# A helical minibinder against a bacterial aspartyl protease

A phenylalanine, flanked on its helix by glutamates and a glutamine, marks this site on an aspartyl protease from Gammaproteobacteria. Beside that helix lie strands and a proline-containing loop. All structures here were computer-generated, and their effects on binding were predicted rather than measured.

Target: MSLSALHYPCLALGLTLVSPSVLAGDFNVTVPMHDKGLATYYVHAQVADLGASEFMVDTGSGYLTINEQTLFALQERKQAQYVKELRAILANGTELIIPVYAINQLRIGNCTIRNVEAAVFPARTRQILGLSALNKAAPFTFSVDPPELVLSNCVQTADAPVAQPVLAEASATEPAVPSTSTGAAPLRP

Starting binder: QRELTEEERKELMEIIKDFLRMMKFALRSAAAAGGRDIEETRERARRIVENFLRRLRRFLRRVQ

The binder has 64 residues and presented two helices to the site, so every residue numbered above 64 belongs to the target. Each trial was compared with the parent, the best design up to that point.

## The target helix and neighboring strands

Trial 1 made R44M+N51Y on binder helix 2. R44 had formed a salt bridge with E68 and touched P122, while N51 had rested on F72 and hydrogen-bonded to Q75. The pair was flagged as probably far looser than the parent. No reliable bound arrangement emerged, so the lost charge and added bulk could not be assessed separately.

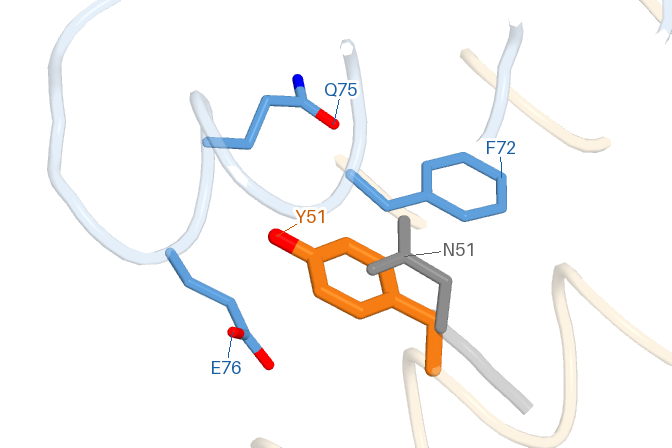
N51Y near F72, Q75 and E76, with the old side chain gray, the new one orange and target residues blue. Each close-up shows one of several predicted models, with close polar atoms joined by dashes; only those that persist from model to model count as bonds in the text.

Trial 2 combined R44Y, at the same E68 salt bridge, with R55H, where arginine had leaned on Q75. Bearing these replacements, the binder was predicted to bind less strongly. Y44 still touched E68 and P122, and H55 reached Q75 and E76. The missing charge opposite E68 was a plausible cost, despite a new bridge from E40 to R124.

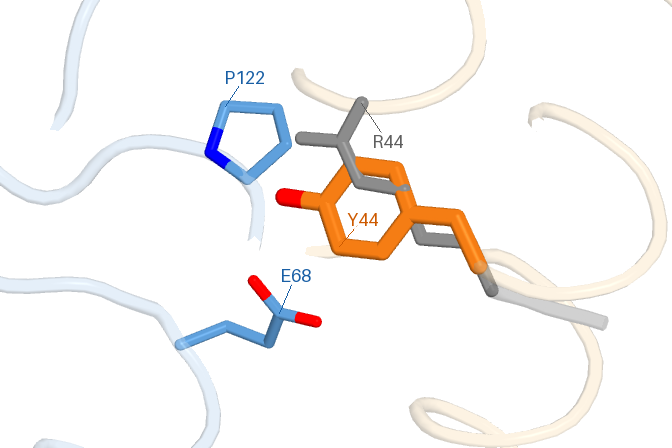
R44Y beside target E68 and P122.

Trial 3 turned to helix 1 with E11M+F25R. E11 had paired with K78, and F25 had nestled against I97, I98, P99 and F121. The predicted call was much worse, with no dependable pose. Arginine would be expected to suit that hydrophobic patch poorly, but a salt bridge was removed too.

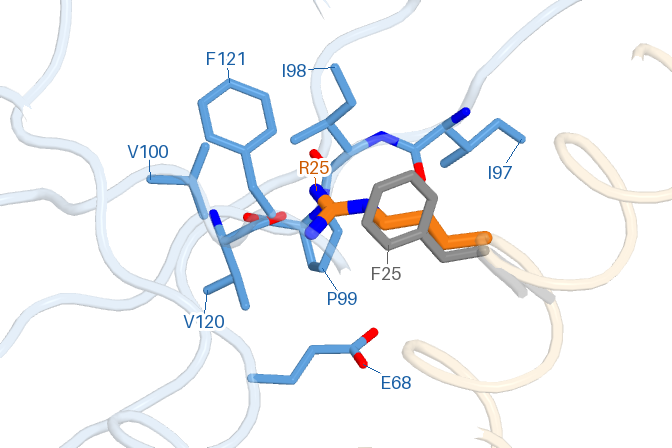
F25R, overlaid on the parent's pose, near target E68, I97, I98, P99, V120 and F121.

Trial 4 applied D18K to an aspartate that had hydrogen-bonded to Q75 and Y101. Predicted binding fell steeply, and the complex could not be placed with confidence. A long, positive side chain probably fitted badly where a short hydrogen-bond acceptor had sat.

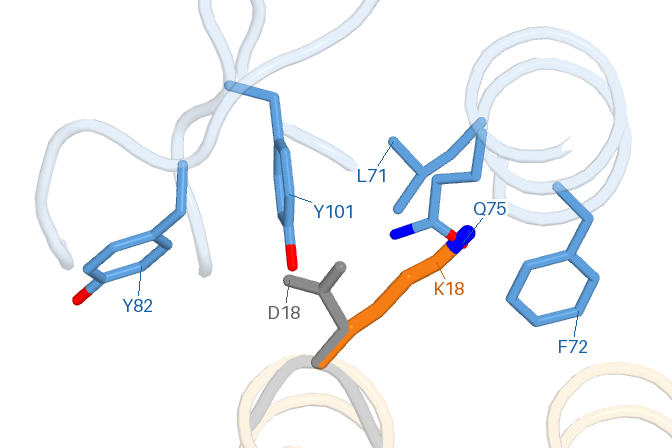
D18K, overlaid on the parent's pose, near target L71, F72, Q75, Y82 and Y101.

## The strand edge and the proline loop

Trial 5 made S29V+A31Y on helix 1, where S29 had grazed L96 and A31 had no lasting contact. The pair was marked as probably tighter and became the parent. V29 settled against P122, whereas Y31 only brushed T94. Valine's nonpolar contact with proline offered the likelier explanation, though neither replacement was tested alone.

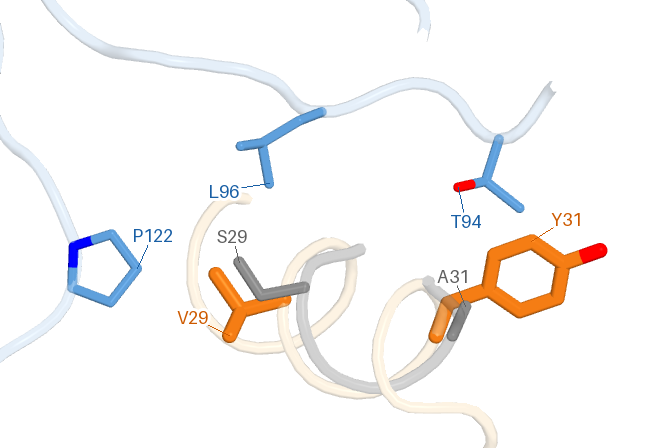
S29V+A31Y near target T94, L96 and P122.

Trial 6 tested R21K+E40Y. R21 had lain against Y82, and E40, on helix 2, had skimmed A123. This binder was predicted to bind far less strongly. K21 kept the Y82 contact and Y40 hardly reached P122, while V29 lost its hold on that proline. These shifts did not clearly explain so large a loss.

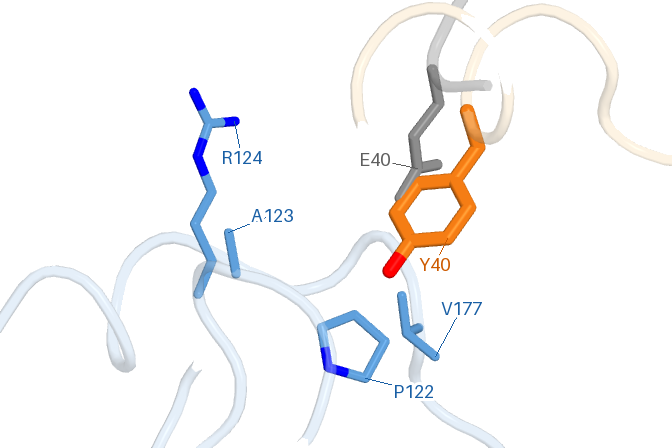
E40Y near target P122, A123, R124 and V177.

Trial 7 made F25Q, replacing the ring that now touched E68, P99, F121 and P122. The computed verdict was much worse. Glutamine hydrogen-bonded to the backbone of I97 and V120, but apparently could not compensate for the ring's broad nonpolar surface.

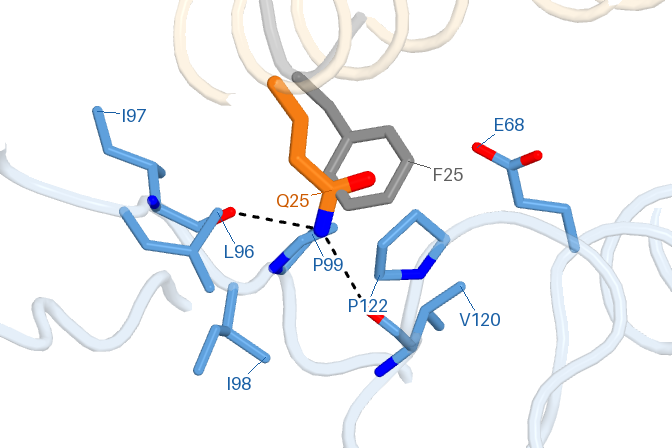
F25Q among target E68, L96, I97, I98, P99, V120 and P122.

## Along the polar face of the target helix

Trial 8 applied R55L where arginine had rested on Q75. Predicted binding stayed about flat, and the parent was retained. Leucine touched Q75 and E76, and binder R58 formed a bridge with E76, suggesting that position 55 did not need its own charge.

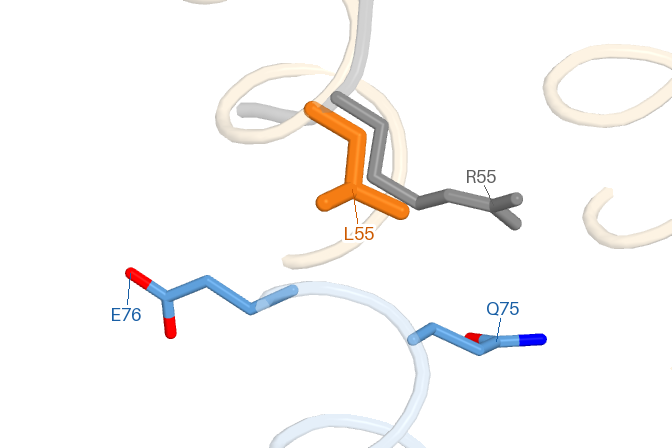
R55L beside target Q75 and E76.

Trial 9 made D18Q at the aspartate bonded to Q75 and Y101. It was flagged as probably far looser. Glutamine preserved both hydrogen bonds, although N51 lost its own to Q75. Together with D18K, this suggested a need for aspartate's short reach or negative charge, rather than hydrogen bonding alone.

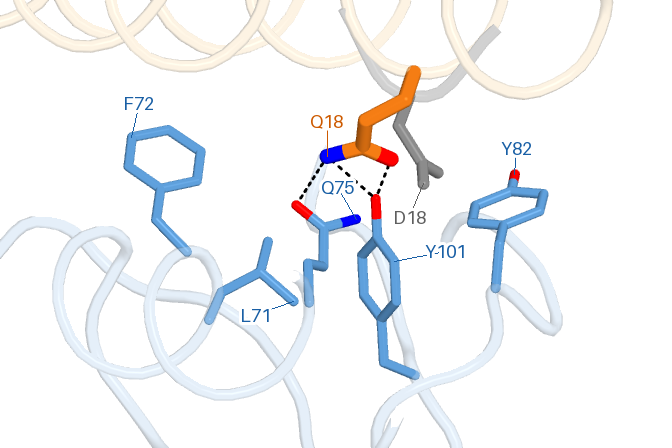
D18Q near target L71, F72, Q75, Y82 and Y101.

Trial 10 combined R44K+I48V on helix 2. R44 had both lain against E68 and paired with its charge, while I48 had grazed F72. With these replacements, modelled binding was weaker. Lysine kept the salt bridge without the close packing, and valine remained marginal at F72. Either smaller side chain could have loosened the fit.

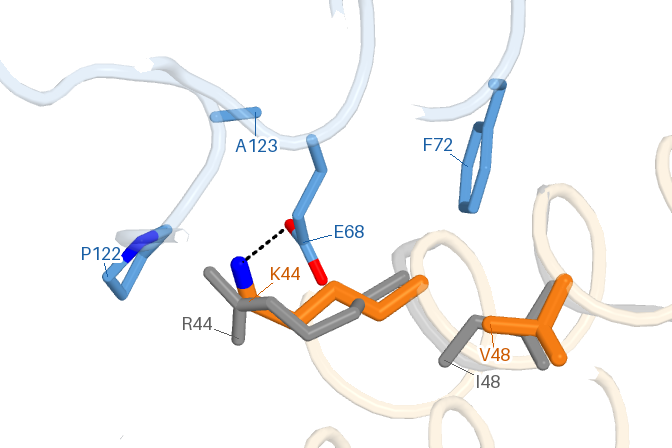
R44K+I48V near target E68, F72, P122 and A123.

Trial 11 made E14Q+M22N on helix 1. E14 had no persistent partner, and M22 had lain against L71 and F72. The predicted call was better, and this became the parent. Q14 remained unengaged, while N22 kept the F72 contact and hydrogen-bonded to Q75. D18 lost its bonds to Q75 and Y101, so asparagine may have taken over a polar role, although E14Q could also have contributed.

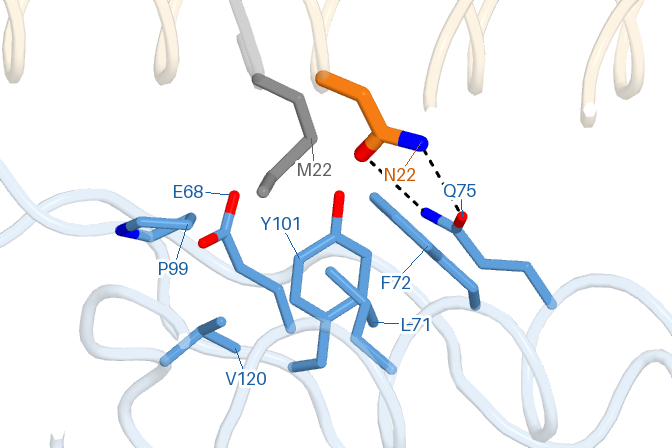
M22N among target E68, L71, F72, Q75, P99, Y101 and V120.

Trial 12 applied R58K to a helix 2 residue with no steady contact in this parent. Binding was predicted to stay level, and the replacement was not kept. Lysine likewise found no partner, as suited a conservative exchange at the periphery.

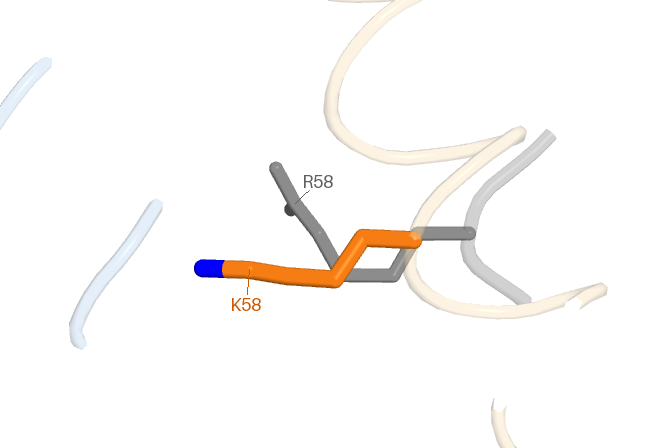
R58K, with no target residue close enough to be drawn.

Trial 13 made N22L at the asparagine touching F72 and bonded to Q75. It was rated as probably far looser. Leucine retained F72 but could not hydrogen-bond to Q75, and the return of D18's bonds did not compensate. This supported a small polar residue here, though leucine's branched shape may also have fitted poorly.

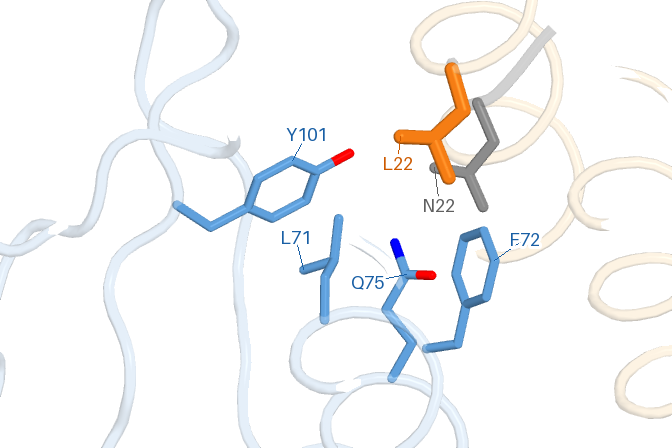
N22L near target L71, F72, Q75 and Y101.

## The two flanks of the interface

Trial 14 tested R28Q+V29Q. R28 had bridged to E85 and touched I97, while V29 had rested on L96 and P122. Bearing both glutamines, the binder was expected to bind much less strongly. Q28 kept I97 but lost the bridge, Q29 only skimmed L96 and I97, and F25's contacts shifted. Lost charge pairing, lost nonpolar contact or both could have been responsible.

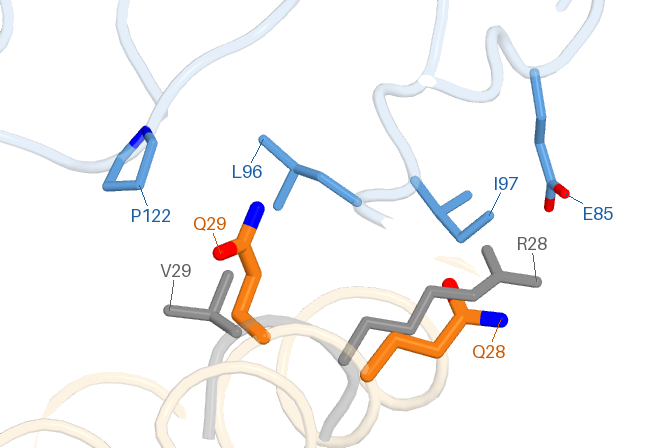
R28Q+V29Q near target E85, L96, I97 and P122.

Trial 15 made N51L, where asparagine by now only brushed F72 and E76. The computed call was better, and leucine was carried forward. It sat firmly against both residues, probably covering the aromatic ring more effectively than the polar amide had.

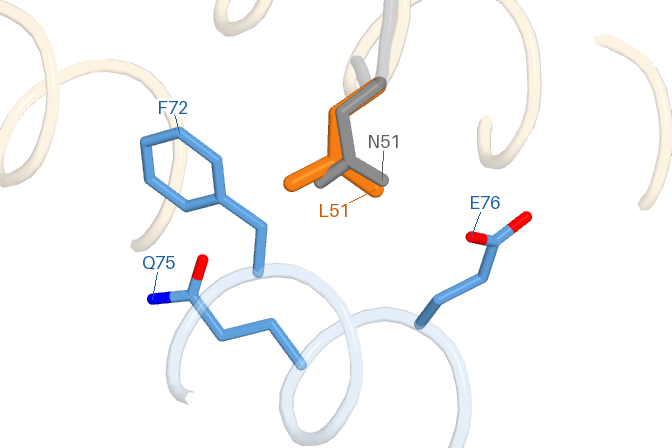
N51L near target F72, Q75 and E76, with the old binder overlaid on the new pose.

Trial 16 applied L51Y+R54H, changing that leucine and an arginine salt-bridged to E76. Predicted binding dropped sharply. Tyrosine merely grazed F72 and E76, and histidine made only slight contact with E76. Tyrosine may have been too bulky, as in trial 1, but it was never tested alone, and the lost bridge offered another explanation.

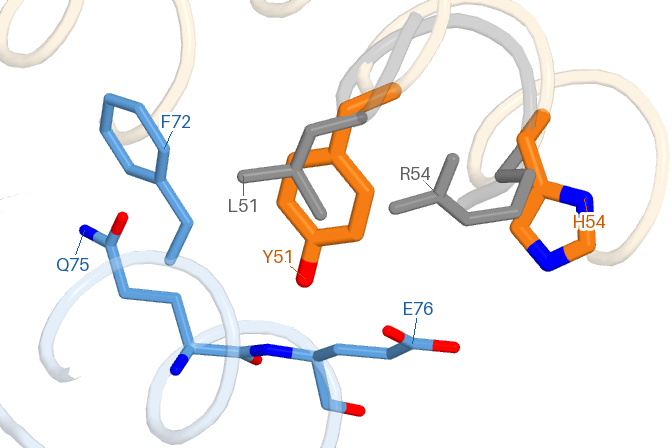
L51Y+R54H near target F72, Q75 and E76.

Trial 17 made K24L at a helix 1 lysine paired with E85. It was judged probably indistinguishable from the parent, which was retained. Leucine made no lasting contact. The bridge seemed dispensable, perhaps because R28 also paired with E85.

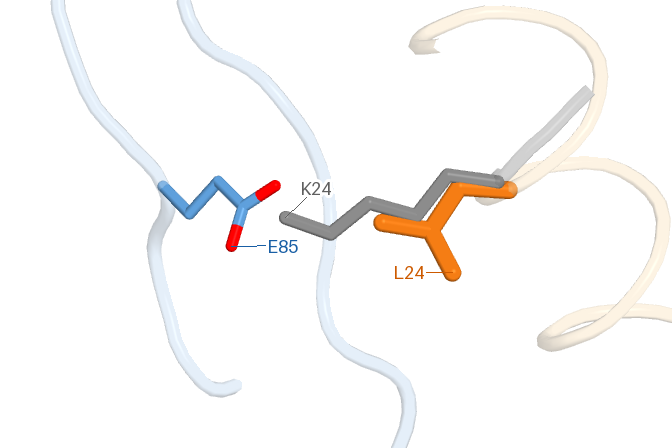
K24L near target E85.

## What the target wants

The best design came from trial 15 and carried E14Q+M22N+S29V+A31Y+N51L. It was predicted to bind far better than the starting binder, with a confidently modelled interface.

Final binder: QRELTEEERKELMQIIKDFLRNMKFALRVAYAAGGRDIEETRERARRIVELFLRRLRRFLRRVQ

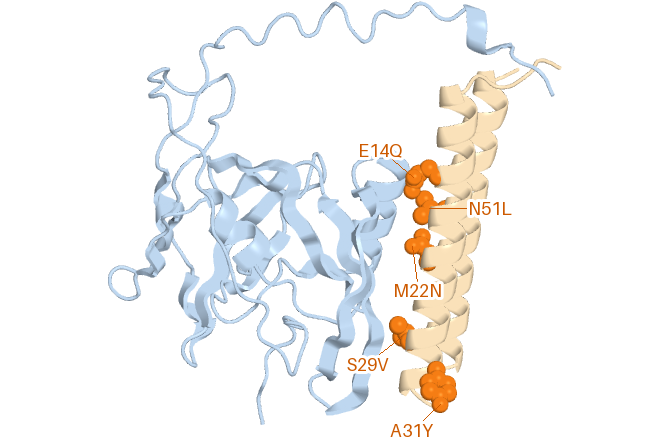
The final complex, with the target pale blue, the binder pale orange and side chains that differ from the start shown as orange spheres.

The predictions favored a nonpolar core: phenylalanine at binder position 25 against the patch around P99 and F121, and leucine at 51 against F72. Valine at 29, beside L96 and P122, was supported only by paired replacements. Facing Q75, they favored short polar residues, aspartate at 18 and asparagine at 22.

Around this core, they favored keeping arginines at 28, 44 and 54, opposite E85, E68 and E76, although each was changed only alongside another residue. Positions 24, 55 and 58 tolerated the single replacements tried. The predictions argued against polar or charged side chains at 25, longer ones at 18, leucine at 22 and, less certainly, tyrosine at 51.